The target, a CdiI immunity protein domain-containing protein from Bacillota: MQEFFNVNIEDELSNFLGGNFHQDIESPEQALQDYIDRQSKDWIQILIYCAESFLNSNLSDNEKEEFIESNAEIYFPAIELKPIEWLNNVVEQLKKAVITK

The starting antibody Fv: VH: QVQLVQSGAEVKKPGSSVKVSCKASGYNFDKSIISWVRQAPGQGLEWIGGINLDKDRTNYNAKFQGRVTITVDKSTTTAYMELSSLRSEDTAVYFCARTDESNLLNPLDVWGQGTTVTVSS VL: DIQMTQSPSSLSASVGDRVTITCKASQSIYYFLAWYQQKPGKAPKFLIYAATSLQSGVPDRFSGSGSGTDFTLTISSLQPEDFATYFCQQAVNVPPTFGQGTKLEIK

Structure prediction before any mutation:
């Protein structure tokens, strides 16, 4: 089934992960804050929808973690989180950010 | 200036079909979604279906499945909605409305003036 | 389908009043909530997208708030031209669905 609306969930999430969490970042936390600082409220809201829809999708946990690891250049053992746990934390931080923007 | 102009009012008998046109101008027609929405007298708004011209995808509200066909003529930048097997409860004003392809929040930001379809015996 | 429920169904208010209209979704629609104004015999007019963002040309007495399932449209100081029916709409899932409408009558 092809998507009718304009948004493409996986493309938006892939662009967010690859564009913000690359090998040259100081830390994932700072990279996320830099994104929040430069990005408009509307685009952050679209990203929240895409990330939660992906997390709540019927993909297996393995498929979800492979997607996150293939797009974000983060060494997850060093931050002591599974990729899925990390992305859930990102979503919660984004939700808090849009309240104050 | 972005504009959607619809065909004129129709009076139809039960069991017949109606085809309403929606002429778009002032923007890139091929990069939009055109939706059809109806409003029965004194009632709310009901999405009938739509076509995403950028993705070449058509979708219908299941309520109208099998009775509605949405088509376009890109050379005249005109969308059409045909509703068949008309009943008296299909009496309504029929609107076309667009969503720009760049708006990922999918609002219906421009509306046609509406086409009144009356179904009576 | 996502059901959108507006309240109240109608209200009467005076010029200068603050008016609040609510909209509730049957499941989370995040921020994919639009508001429309419709006057008798006319097409709906697009007012607000993303629950809170005013469309260009909309007077700043209109504001939107909310996220998830509970949303509010506020008119801070009602004007005579604000007499209309107001609809909320979700566009996160197909089919997009509308609230039943709120008819605002001016005393």
């Amino acid at each position: 089934m092809q998507e009718f609306f304009n948004v493409n969930i996986e493309d938006e999430l892939s662009n967010f992960l690859g564009g913000n969490f690359h090998q040259d970042i100081e830390s994932p936390e700072q990279a996320l804050q830099d994104y929040i600082d430069r990005q408009s409220k509307d685009w952050i809201q679209i990203l929240i929808y895409c990330a939660e829809s992906f997390l709540n999708s019927n993909l297996s946990d393995n498929e979800k973690e492979e997607f996150i690891e293939s797009n974000a250049e983060i060494y997850f053992p060093a931050i002591e989180l599974k990729p899925i746990e990390w992305l859930n934390n990102v979503v919660e931080q984004l939700k808090k950010a849009v309240i104050t923007k | 200036q972005v504009q959607l102009v619809q065909s004129g009012a129709e009076v139809k008998k039960p069991g017949s079909s109606v085809k309403v046109s929606c002429k778009a101008s002032g923007y890139n027609f091929d990069k939009s979604i055109i939706s059809w929405v109806r409003q029965a007298p004194g009632q709310g708004l009901e999405w009938i279906g739509g076509i995403n011209l950028d993705k070449d995808r058509t979708n219908y509200n299941a309520k109208f499945q099998g009775r509605v066909t949405i088509t376009v003529d890109k050379s005249t930048t005109t969308a059409y909605m045909e509703l068949s097997s008309l009943r008296s409860e299909d009496t309504a004003v029929y609107f076309c409305a667009r969503t720009d392809e760049s708006n990922l929040l999918n609002p219906l930001d421009v509306w046609g003036q509406g086409t009144t379809v009356t179904v009576s015996s | 389908d996502i059901q959108m429920t507006q309240s109240p169904s109608s209200l009467s208010a005076s010029v200068g009043d603050r008016v609040t209209i609510t909209c509730k979704a049957s499941q989370s629609i995040y921020y994919f909530l639009a508001w429309y104004q419709q006057k008798p015999g006319k097409a709906p007019k697009f007012l607000i997208y993303a629950a809170t963002s005013l469309q260009s040309g909309v007077p700043d007495r209109f504001s939107g708030s909310g996220s998830g399932t509970d949303f509010t449209l506020t008119i801070s100081s009602l004007q005579p031209e604000d007499f209309a029916t107001y609809f909320c709409q979700q566009a996160v899932n197909v089919p997009p669905t509308f609230g039943q409408g709120t008819k605002l009558e001016i005393k």

The site had two parts: the target's N-terminal loop, M1 to V7, and a helical surface that included K41, D42, W43, Q45, I46, I48, Y49, E52 and V98. At the start, both antibody chains gathered around target F4 and F5, while CDR-H3 hydrogen-bonded to target N6 and reached across to W43 and I46. The aromatic residues of CDR-L1 lay against target Q45, Y49 and E52. Numbering runs sequentially along each chain and follows no antibody scheme. All structures and changes in binding described here were predicted, and none was measured.

The first round tried heavy-chain N52G in CDR-H2, where the asparagine rested against target F4 and hydrogen-bonded to its backbone. Affinity was expected to stay about the same, and the starting sequence remained the working design. Glycine only grazed F4, and heavy-chain K55 and D100 also lost hydrogen bonds to the target loop. The contacts did not explain why these losses cost so little.

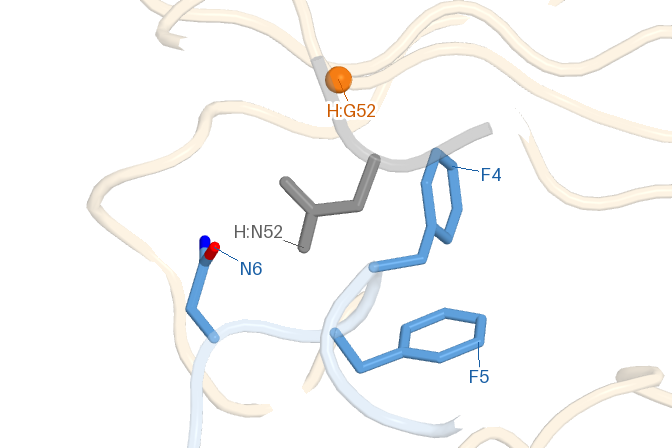
Heavy-chain N52G beside target F4, F5 and N6, with the old side chain in gray, the new in orange and the target residues in blue. Throughout, dashed lines are the polar contacts of just the one model drawn; the discussion ignores those that don't recur across predictions.

Round two combined heavy-chain D54S and R57K with light-chain V92F. D54 had no steady partner, R57 brushed target E3 and F4, and V92, in CDR-L3, lay against target Y49. The combination was expected to enhance affinity and became the working design. S54 still lacked a partner, but K57 settled against target F4, and F92 kept the contact with target Y49. Heavy-chain K55 gained a hydrogen bond to the backbone of target E3. An aromatic ring may cover a tyrosine better than valine does, although this round alone could not assign the credit.

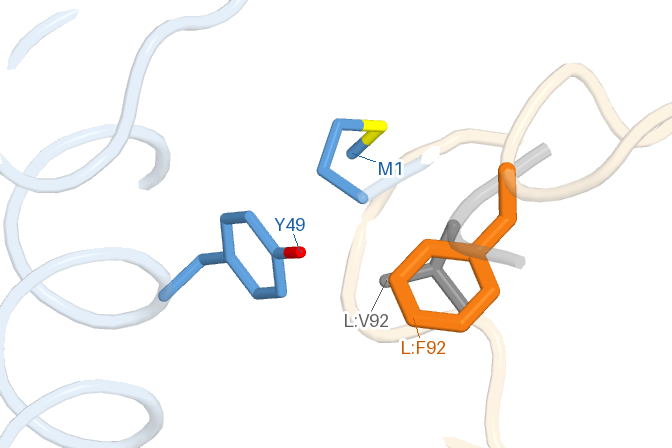
Light-chain V92F with target M1 and Y49.

Next came heavy-chain N59Q with light-chain F32I and Y49K. N59 had touched target F4, F32 had leaned on target Y49, and the light chain's own Y49, a framework residue, had packed against and hydrogen-bonded to target D42. These substitutions were expected to reduce affinity greatly and were dropped. The complex could not be modelled reliably. Removing two aromatic contacts at once was a plausible cause, but the longer amide at position 59 could also have contributed.

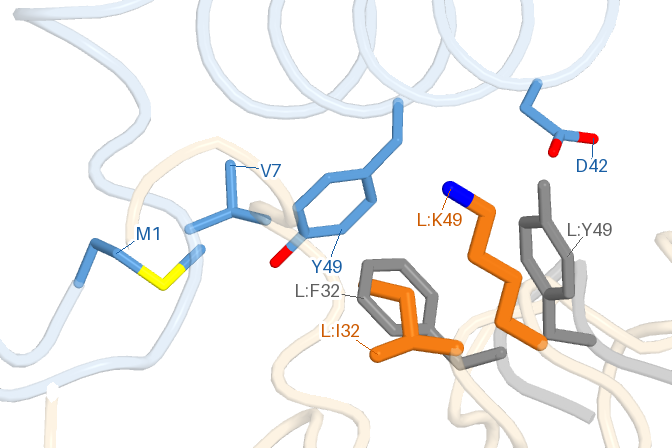
Light-chain F32I and Y49K with target M1, V7, D42 and Y49.

Round four made the single substitution light-chain N93P, at a CDR-L3 position that only skimmed target Q2 and F5. It was expected to reduce affinity sharply, so the working design stood. No dependable binding geometry emerged. Proline restricts the backbone and removes its amide hydrogen, so it may have distorted the loop that presented light-chain F92 and V94.

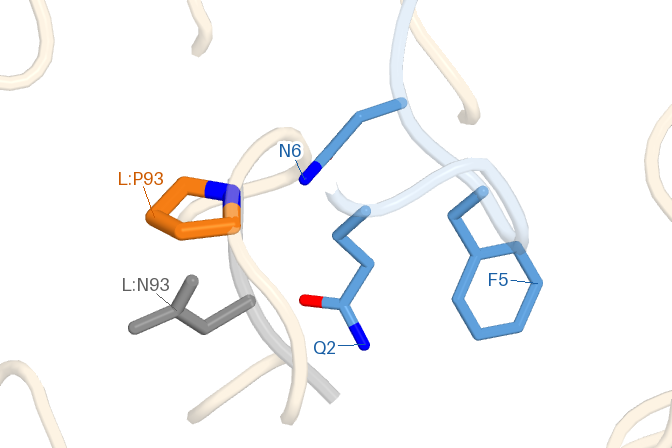
Light-chain N93P with target Q2, F5 and N6.

The same lightly engaged asparagine was then replaced in light-chain N93S. Predicted affinity was essentially unchanged, and the substitution was not kept. Serine retained a glancing contact with target F5. This suggested that the asparagine side chain was dispensable and that the trouble with proline had lain in the backbone.

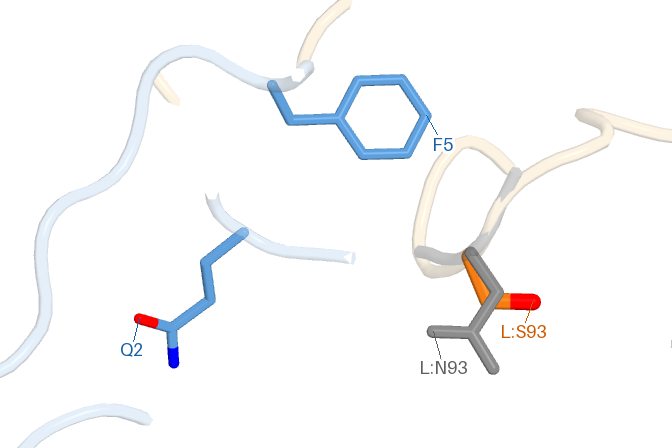
Light-chain N93S with target Q2 and F5.

Round six brought together light-chain Y30L, Y31R and N93R. In CDR-L1, Y30 had covered target Y49 and E52 and Y31 had met target Q45, while N93 sat at the edge of the target loop. The set was expected to reduce affinity substantially and was discarded. There was no trustworthy model of its contacts. Losing two broad rings from the helical surface could have been responsible, as could adding two positive charges.

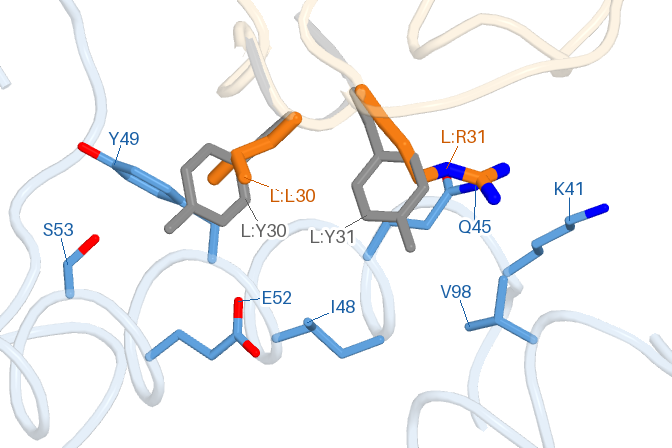
Light-chain Y31R and Y30L, laid onto the earlier design's pose, with target residues including Q45, I48, Y49 and E52.

In round seven, light-chain A91G removed a methyl group from a CDR-L3 residue in faint contact with target F5. This was expected to enhance affinity greatly, and it was carried forward. Glycine remained just as marginal a partner for F5. Elsewhere, heavy-chain S54 gained a hydrogen bond to target N6, while heavy-chain D100, N103 and N106 lost theirs. Those contacts hardly accounted for so large a gain. Perhaps the extra room or backbone freedom let the neighboring loops settle more comfortably.

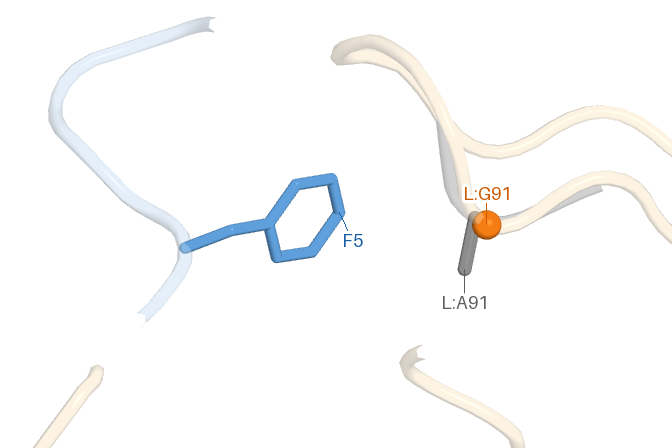
Light-chain A91G with target F5.

Round eight paired heavy-chain K55N and T58L with light-chain G91V. K55 had hydrogen-bonded to the backbone of target E3 and F5, whereas T58 and G91 only grazed target F4 and F5, respectively. Together they were expected to reduce affinity markedly, and none was retained. N55 held only the bond to E3, L58 had no steady contact, and V91 still scarcely reached F5. Heavy-chain E101 also lost its backbone bond to target N6. A preference for minimal bulk at position 91 would fit, but the heavy-chain substitutions could have shared the blame.

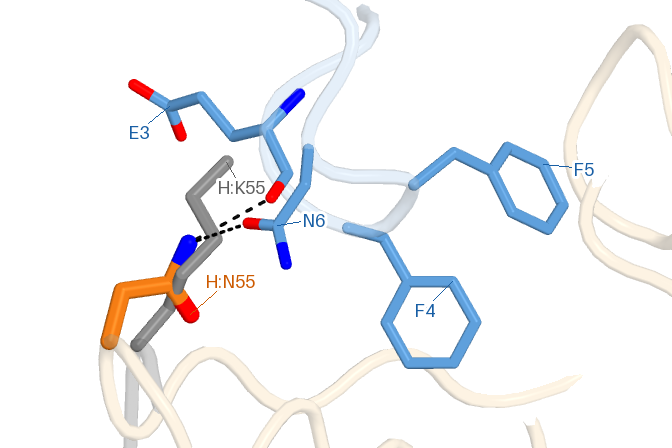
Heavy-chain K55N with target E3, F4, F5 and N6.

Heavy-chain I51P was then tried alongside light-chain Y30R and F92Y. I51 had been peripheral to target F4, Y30 had rested on target Y49, and F92 now spanned target M1 and Y49. The variant was expected to reduce affinity by a wide margin, leaving the working design in place. Its position on the target was uncertain. Proline might have disturbed the base of CDR-H2, or the more polar replacements might have suited the patch around target Y49 poorly.

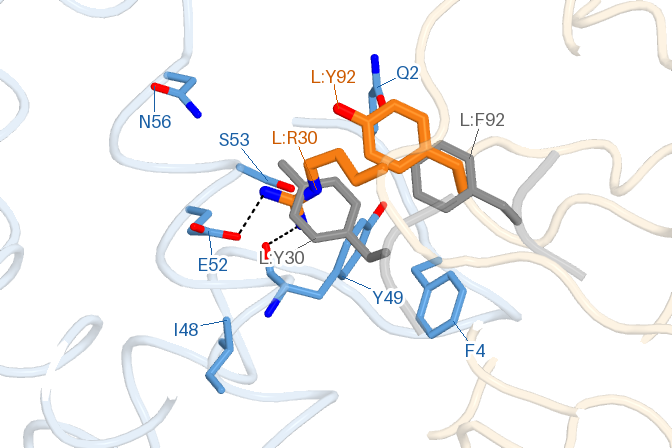
Light-chain Y30R and F92Y with target residues including Q2, I48, Y49 and E52.

Round ten tested light-chain F92V alone, exchanging the ring that lay on target M1 and Y49 for the starting valine. The reversal was expected to reduce affinity, so phenylalanine stayed. Valine still reached Y49 but no longer M1, and among several shifts elsewhere, heavy-chain S54 lost its bond to target N6. The ring probably helped by bridging the target's N-terminus and its helical surface.

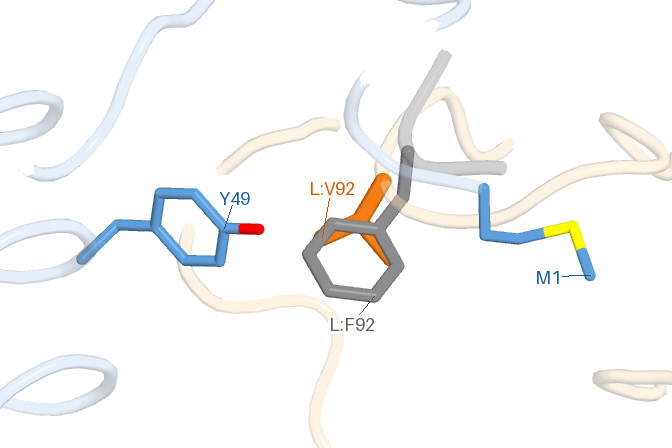
Light-chain F92V with target M1 and Y49.

Light-chain V94L followed, lengthening a CDR-L3 side chain that nestled against target Q2, F4 and F5. Though chemically conservative, it was expected to reduce affinity greatly and was set aside. Leucine kept both phenylalanines but lost Q2, a modest difference for such a penalty. The space may have suited the compact, beta-branched shape of valine.

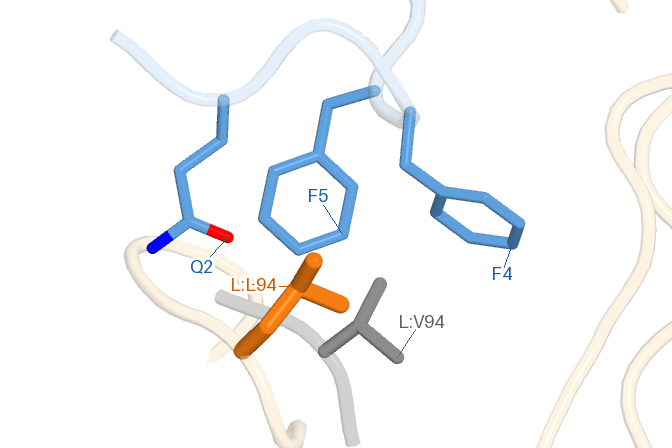
Light-chain V94L with target Q2, F4 and F5.

Round twelve examined light-chain Y31L, where the tyrosine lay across target Q45 and I48. The substitution was expected to reduce affinity steeply, and tyrosine was retained. Leucine touched target D42 and Q45 but missed I48, and the hydrogen bonds around target N6 shifted from heavy-chain S54 back to CDR-H3. The shorter side chain had apparently traded a hydrophobic partner for a less suitable acidic one.

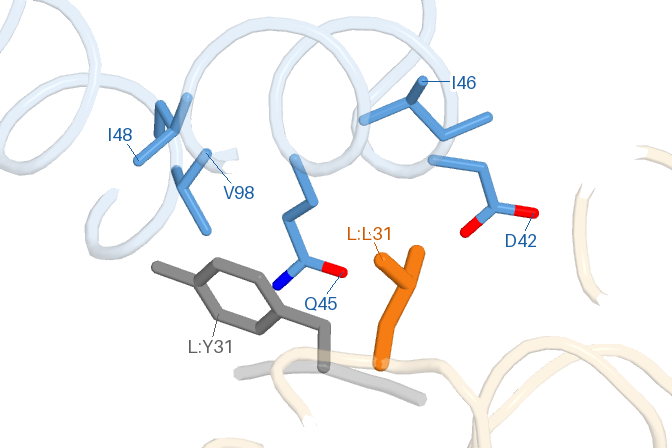
Light-chain Y31L with target D42, Q45, I46, I48 and V98.

The next round joined heavy-chain N106F to light-chain F32Y and F92L. N106, in CDR-H3, had sat against target F5, and both phenylalanines had touched target M1 and Y49. This trio was expected to reduce affinity severely and was not adopted. No reliable complex was available to inspect. Crowding near F5, an added hydroxyl at position 32 and the missing ring at 92 were all possible causes.

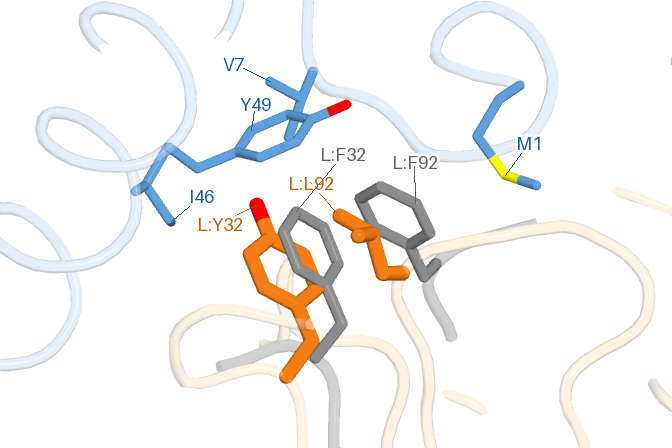
Light-chain F92L and F32Y with target M1, V7, I46 and Y49.

Round fourteen introduced heavy-chain L105F at a CDR-H3 position that rested on target I46. It was expected to enhance affinity and entered the working design. Phenylalanine kept I46 and extended over target D42 and Q45. Light-chain F32 also reached I46, and light-chain T52 hydrogen-bonded to target K41, although light-chain Y49 no longer packed against D42. The broader ring likely covered helical surface that leucine had left open.

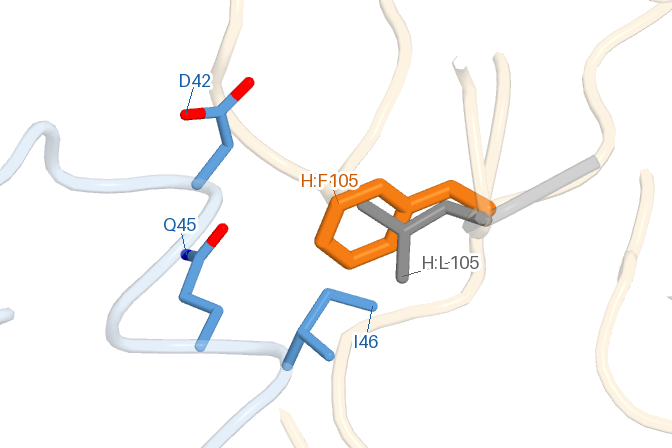
Heavy-chain L105F with target D42, Q45 and I46.

In round fifteen, heavy-chain S54D restored the starting aspartate in place of a serine that hydrogen-bonded to target N6. Affinity was expected to remain much as it was, and serine stayed. Aspartate made only passing contact with N6, suggesting that this hydrogen bond contributed little on balance.

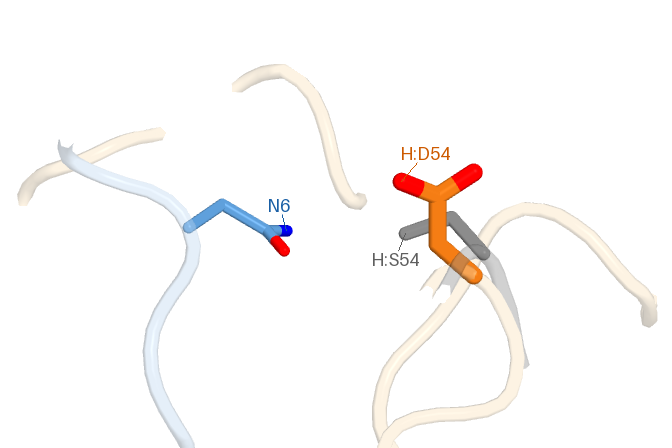
Heavy-chain S54D with target N6.

The best design overall carried heavy-chain D54S, R57K and L105F with light-chain A91G and V92F. Its interface was modelled with confidence, and its predicted affinity was far above that of the start.

Its sequence: VH: QVQLVQSGAEVKKPGSSVKVSCKASGYNFDKSIISWVRQAPGQGLEWIGGINLSKDKTNYNAKFQGRVTITVDKSTTTAYMELSSLRSEDTAVYFCARTDESNLFNPLDVWGQGTTVTVSS VL: DIQMTQSPSSLSASVGDRVTITCKASQSIYYFLAWYQQKPGKAPKFLIYAATSLQSGVPDRFSGSGSGTDFTLTISSLQPEDFATYFCQQGFNVPPTFGQGTKLEIK

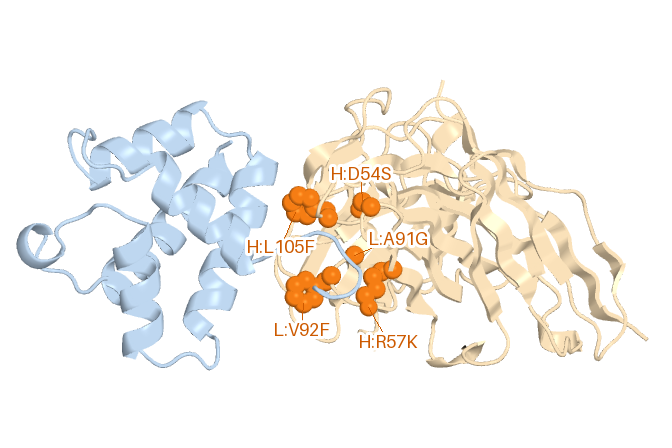
The whole final complex, with the target in pale blue, the antibody in pale orange and the side chains that differ from the start as orange spheres.

Against this target, the predictions favored broad aromatic coverage of the helical surface. Single substitutions supported phenylalanine at heavy-chain 105 over target D42, Q45 and I46, tyrosine at light-chain 31 over Q45 and I48, and phenylalanine at light-chain 92 between M1 and Y49. Light-chain Y30 and F32 also lay on target Y49, but were changed only in combinations.

Near target F4 and F5, the predictions preferred compact residues in CDR-L3: glycine at light-chain 91 and valine at 94. Heavy-chain I33 and W47 and light-chain P96 lined that region, and heavy-chain L104 linked the target loop to the helical surface, though none of these was varied. The hydrogen bonds from heavy-chain N52 and S54 appeared less important, and the final salt bridge from heavy-chain K57 to target E3 was never tested alone. The clearest things to avoid for predicted affinity were aliphatic replacements for the rings at light-chain 31 and 92, extra bulk at light-chain 91 or 94, and proline at light-chain 93.